# Nanobody variants against a ketosteroid isomerase-related protein

The target is an archaeal ketosteroid isomerase-related protein: MDRTACVREYYRCLDADDYETLRSLLAPDFVQRRPDREFTGRDAFVSFMESERPVTDTTHELTTLCDAPMGIAAYGHVVAADGESLFEFIDVFRFDGDQITELETYA

Starting nanobody, numbered sequentially along the chain: QLQLVESGGGLVQAGGSLRLSCTASGSSKGMGWFRQGPGKEREFVAVIILLINSTFYVDSVKGRFTISRDNAKNTLYLQMNSLKSEDTAVYYCAAFGASIKDSRRYWGKGTRVTVSS

Predicted structure:
Amino acid sequence: MDRTACVREYYRCLDADDYETLRSLLAPDFVQRRPDREFTGRDAFVSFMESERPVTDTTHELTTLCDAPMGIAAYGHVVAADGESLFEFIDVFRFDGDQITELETYA
Amino acid sequence: QLQLVESGGGLVQAGGSLRLSCTASGSSKGMGWFRQGPGKEREFVAVIILLINSTFYVDSVKGRFTISRDNAKNTLYLQMNSLKSEDTAVYYCAAFGASIKDSRRYWGKGTRVTVSS
């Protein structure tokens, strides 16, 4: 799976609550950094997204994917079930082989 | 509160070059350029992520535009070469990750770029 397809699958998994597939996209030592917090380890991140994220039933609408040697940047916004745009994001993905090792989110 | 001031826009013929500047009143973790063409939604152009010293570009500008930053002057640049009519837009500077208590994205007022054929 190329890196662009992997990133699109990442967002599909979140939007479809497909945590089994989501787990398979991430390296065991995956790290996500957000403005106010950090998730260290694939298990911690997936558990949080499955059980604790504040808003579910959302859609990630991607405006732009930028492929570069070091990784992929994704720009888009999150839309709630009622169509309300919740926020914009820039996500920067880094890879080791076929798996995502790091995600840095800028809101 | 973070303030951003853009400059460098203007009228240029197709094939020409312009350099946009954006001076920030403070530090941030990332900065970038967005643009809004006539009758279009605002779109991403380029971003620099300072912590990993990495740049990203939308495909339509790769090889033609270069984003860079002068840390001493707290100034972001966009060197735009080989300009095309579809590059006509208001260009906005954006900054994000200014502080732990302020995670909002900040925008400048924009600088107009018109590319004539």

All structures and effects come from computational prediction rather than measurement.

## 1. F56V/S103E

Q: In the starting template, binder Phe56 rests against target Cys66, Ala68, Ile72 and Ala73, and binder Ser103 against target Pro35. Does F56V/S103E improve binding?

A: No, predicted binding is worse. No reliable complex emerges, and neither mutation can be blamed alone.

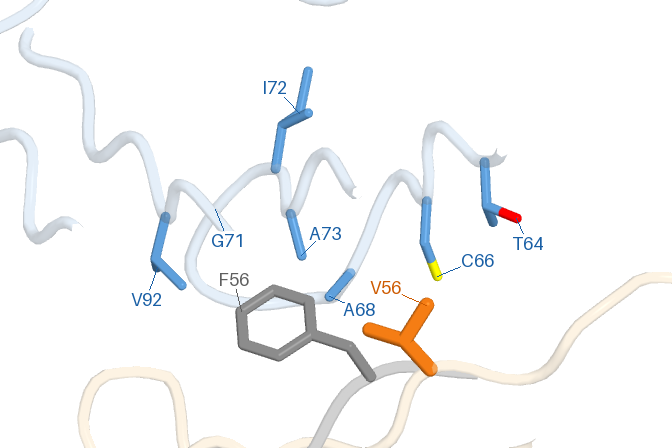
F56V near target Cys66 and Ile72, with the old side chain gray, the new orange and target residues blue. Here and below, any dashes link polar atoms that lie close in one sampled model; only those that persist from model to model count as bonds in the text.

## 2. I49R/R105I

Q: Binder Ile49 touches target Val92 and Tyr106, while binder Arg105 forms a salt bridge with target Glu88. What does I49R/R105I do to engagement?

A: Predicted engagement is about the same, so the template stays. Arg49 pairs with target Glu104, and Ile105 meets target Phe89, Ile90, Tyr106 and Ala107. Binder Arg42 picks up target Glu88, perhaps offsetting the lost bridge.

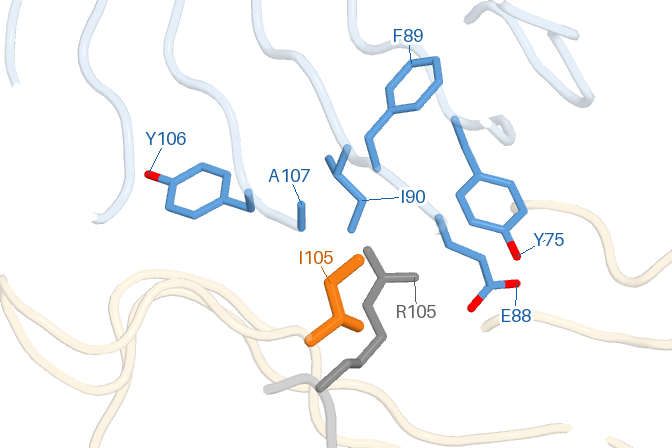
R105I beside target Glu88, Ile90 and Tyr106.

## 3. F96Y/R105Y

Q: Binder Phe96 lies against target Ile90 and Tyr106, and binder Arg105 pairs with target Glu88. How would binding shift with F96Y/R105Y?

A: It is predicted to weaken. The binder's placement becomes uncertain, leaving each tyrosine's role unresolved.

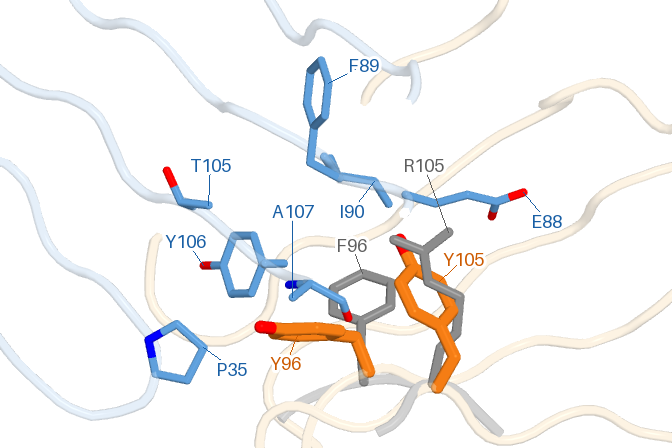
F96Y/R105Y overlaid on the earlier pose, near target Glu88, Ile90 and Tyr106.

## 4. S54T

Q: Binder Ser54 grazes target Met70. How should S54T compare with the template?

A: Expected binding is comparable, and the mutation is not kept. Thr54 sits more fully against target Met70, but its extra methyl apparently adds little.

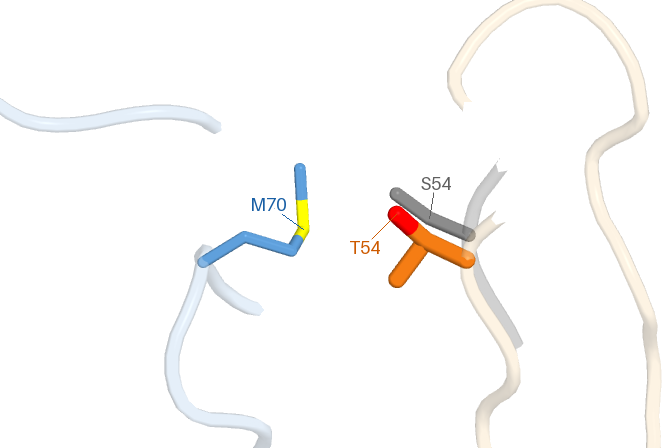
S54T beside target Met70.

## 5. R105L

Q: How does R105L, replacing the binder arginine paired with target Glu88, affect recognition?

A: Modelled recognition is essentially unchanged, and the template stays. Leu105 contacts target Ile90, Tyr106 and Ala107, while binder Arg42 again bridges to target Glu88. These gains plausibly balance the loss.

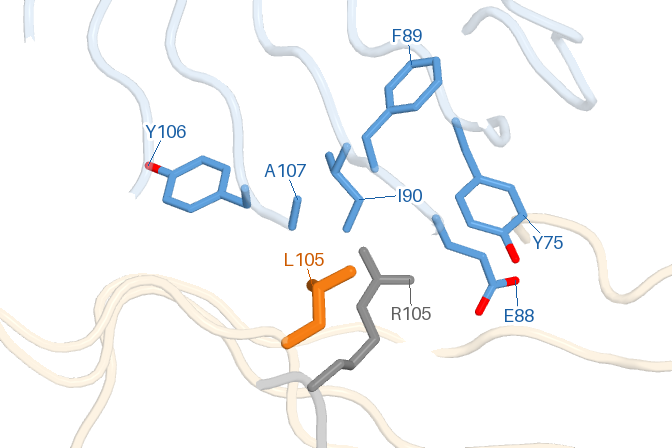
R105L among target Glu88, Ile90 and Tyr106.

## 6. I49Y

Q: Binder Ile49 nestles against target Val92 and Tyr106. What would you anticipate from I49Y?

A: A predicted decline, with no dependable pose. A rigid ring may fit poorly where isoleucine or flexible arginine can be accommodated.

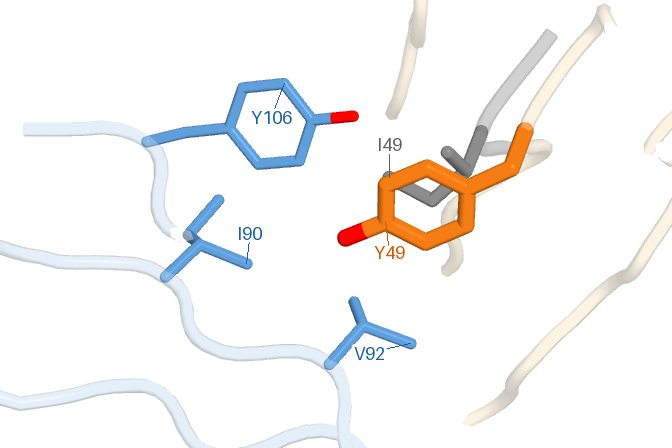
I49Y near target Ile90, Val92 and Tyr106.

## 7. F56Y

Q: Binder Phe56 covers target Cys66, Ala68, Ile72 and Ala73. Does F56Y make binding better?

A: No, computed binding drops, and the complex is uncertain. This largely nonpolar strand surface may offer the added hydroxyl neither room nor a partner.

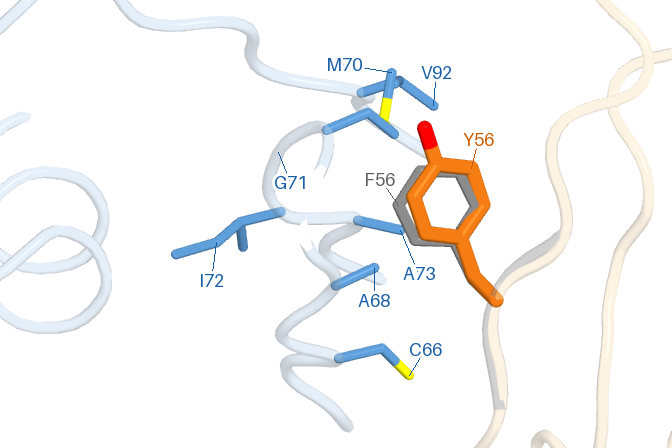
F56Y overlaid on the earlier pose, near target Cys66, Ala68 and Ile72.

## 8. S54Y/R105H

Q: Binder Ser54 brushes target Met70, and binder Arg105 bridges to target Glu88. What follows for engagement from S54Y/R105H?

A: Weaker engagement is predicted. Without a trustworthy pose, contacts cannot show which mutation is responsible.

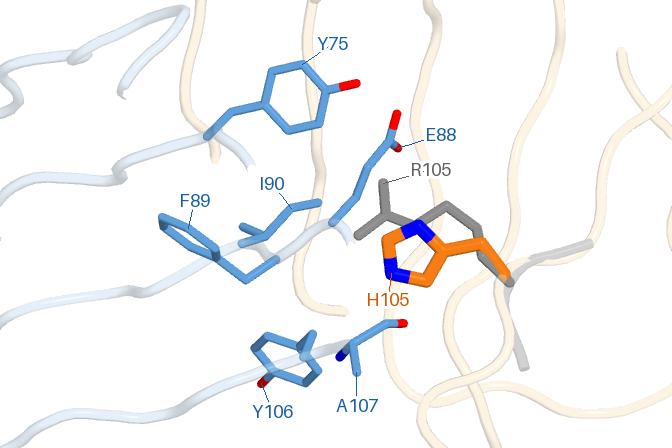
R105H overlaid on the earlier pose, near target Glu88 and Ile90.

## 9. F96I

Q: Binder Phe96 contacts target Ile90 and Tyr106. How would F96I shift binding?

A: It is expected to weaken, and no clear docking arrangement remains. Isoleucine is also hydrophobic, so the ring's size or flatness probably matters.

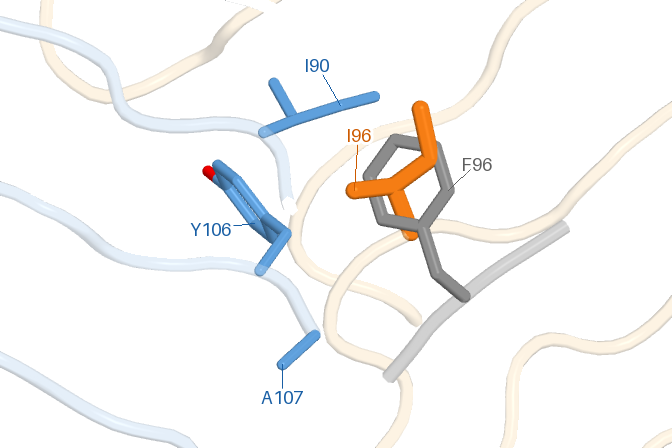
F96I beside target Ile90 and Tyr106.

## 10. F56K

Q: Binder Phe56 sits on target Cys66, Ala68, Ile72 and Ala73. What is expected of F56K relative to the template?

A: Predicted binding is impaired, with no convincing placement. Burying a charge here is probably costly, and the valine and tyrosine designs also fit a preference for phenylalanine.

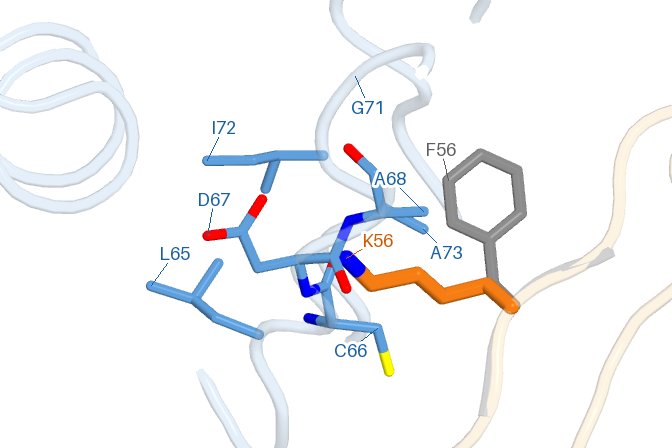
F56K overlaid on the earlier pose, near target Cys66, Ala68 and Ile72.

## 11. S103G

Q: Binder Ser103 leans on Pro35 in a target loop. What effect does S103G have on recognition?

A: Predicted recognition improves greatly, and this design becomes the template. Gly103 only skims target Pro35 and Ala107, while binder Phe56 gains contact with target Gly71. Removing the side chain may relieve crowding or free the backbone to settle better.

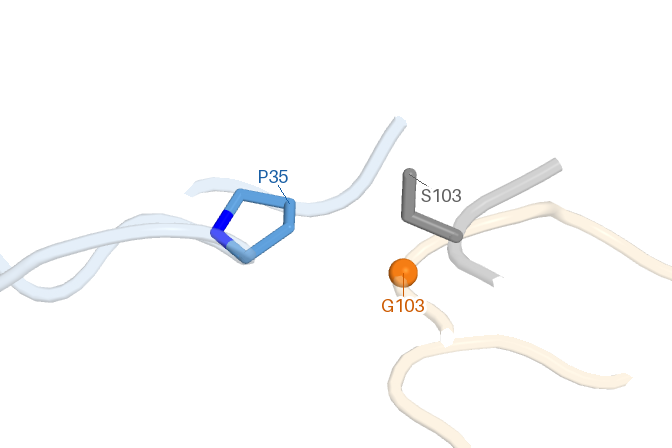
S103G beside target Pro35.

## 12. S54R

Q: Binder Ser54 now rests against target Met70. If you tried S54R, what would you anticipate?

A: A steep decline in predicted binding, without a reliable pose. Since threonine is tolerated in the earlier template, space beside this target loop may suit only small residues.

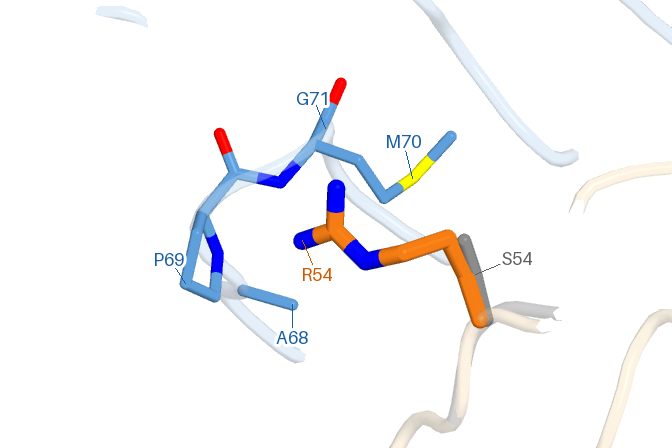
S54R overlaid on the earlier pose, near target Pro69 and Met70.

## 13. R105Y

Q: Binder Arg105 now bridges to target Glu88, touches target Ile90 and Ala107, and hydrogen-bonds to the latter's backbone. Does R105Y help binding?

A: No, modelled binding is far worse. Tyr105 touches target Glu88, Phe89 and Ile90 and hydrogen-bonds to the target backbone at Ile90 and Tyr106. The salt bridge goes, and binder Phe56 loses target Gly71. Because leucine is tolerated earlier, the ring's shape may matter more than the lost charge.

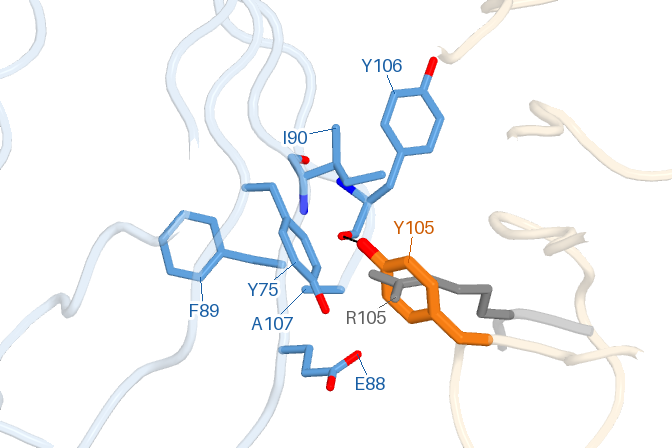
R105Y among target Glu88, Phe89, Ile90 and Tyr106.

## 14. G97I

Q: Binder Gly97 lightly touches target Tyr106. What consequence does G97I have for engagement?

A: Much weaker engagement is predicted. Ile97 finds no lasting contact, and binder Arg105 loses target Ile90, suggesting that the bulk disturbs the binder's loop.

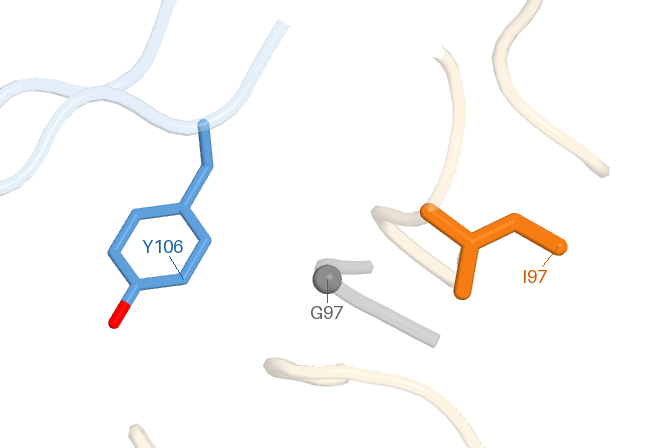
G97I near target Tyr106.

## 15. G97K

Q: How would binding shift if binder Gly97, just reaching target Tyr106, took on the mutation G97K?

A: It is predicted to weaken sharply. Lys97 only grazes target Ala107, while binder Phe56 and Arg105 lose target Gly71 and Ile90, respectively. Two dissimilar replacements suffer, so the loop probably needs glycine's smallness or flexibility.

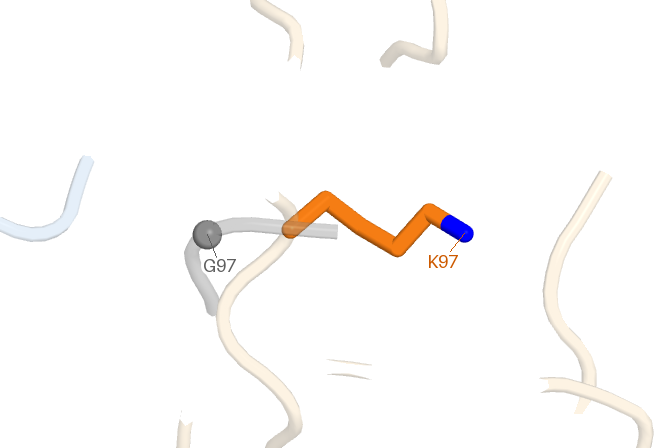
G97K, with the old binder overlaid on the new pose.

## 16. G103M

Q: Binder Gly103 skims target Pro35 and Ala107. How should G103M fare against the template?

A: Expected binding is impaired. Met103 reaches target Arg33, Arg34, Pro35, Glu104 and Tyr106, but binder Val58 leaves target Thr64, and binder Lys62 loses its hydrogen bond to the backbone of target Asp67. The local gain seems to displace the binder elsewhere.

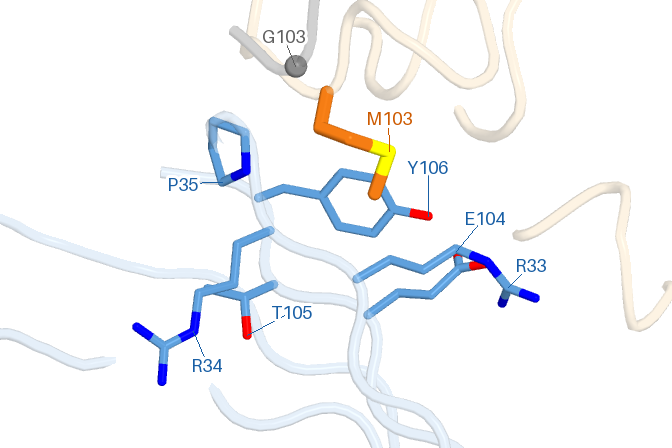
G103M near target Arg33, Pro35 and Tyr106, with the old binder overlaid on the new pose.

## 17. I100P

Q: Binder Ile100 makes no consistent target contact. How does I100P affect recognition?

A: Computed recognition improves, and the mutation joins the template. Pro100 merely brushes target Pro35, which hardly explains the gain. Proline may stiffen the loop in a favorable shape.

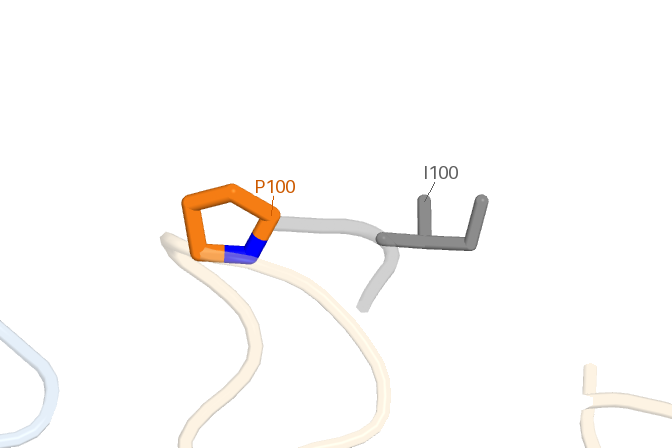
I100P, with the old binder overlaid on the new pose.

## 18. L51K/I52D

Q: Binder Leu51 has no stable target partner, and binder Ile52 scarcely reaches target Met70. What would you anticipate from L51K/I52D?

A: A predicted improvement, and both mutations are kept. Lys51 forms a salt bridge with target Glu104, despite the nearby positive charge of target Arg33. Asp52 pairs with target Arg94, which also hydrogen-bonds to binder Ser54. Complementary charges probably outweigh binder Ile49 losing target Tyr106, though neither mutation can be credited alone.

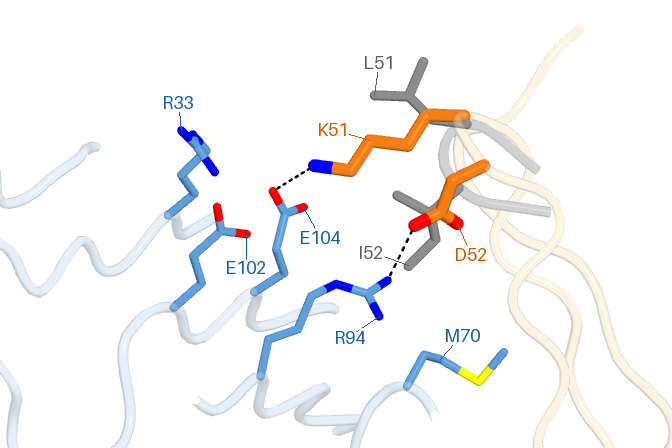
L51K/I52D near target Arg33, Arg94 and Glu104.

## What the predictions favor

The best-ranked design carries L51K/I52D/I100P/S103G and is predicted to bind far better than the start: QLQLVESGGGLVQAGGSLRLSCTASGSSKGMGWFRQGPGKEREFVAVIILKDNSTFYVDSVKGRFTISRDNAKNTLYLQMNSLKSEDTAVYYCAAFGASPKDGRRYWGKGTRVTVSS

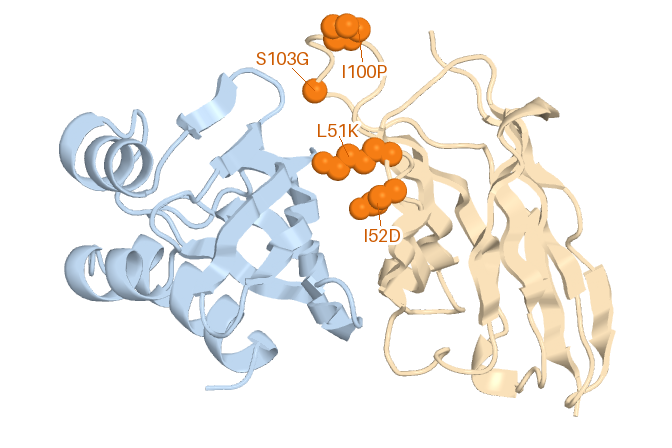
The final complex, with the target pale blue, the binder pale orange and side chains differing from the start as orange spheres.

The predictions favor nonpolar contact with the target's strands: binder Phe56 on the target patch around Cys66 and Ile72, Phe96 on target Ile90 and Tyr106, and Ile49 on target Val92. Binder Phe34 and Phe44 both meet target Tyr75, but remain untested.

Around this core, they favor binder Lys51 and Asp52 together, opposite target Glu104 and Arg94. Binder Arg105 suits target Glu88, although leucine is comparable in the starting design. The binder's long loop does best with glycine at 97 and 103 and proline at 100, and position 54 with a small side chain.

In the binder, the predictions disfavor replacing Phe56 or Phe96, placing tyrosine at 49 or 105, and adding bulk at 54, 97 or 103, even when that creates new local contacts.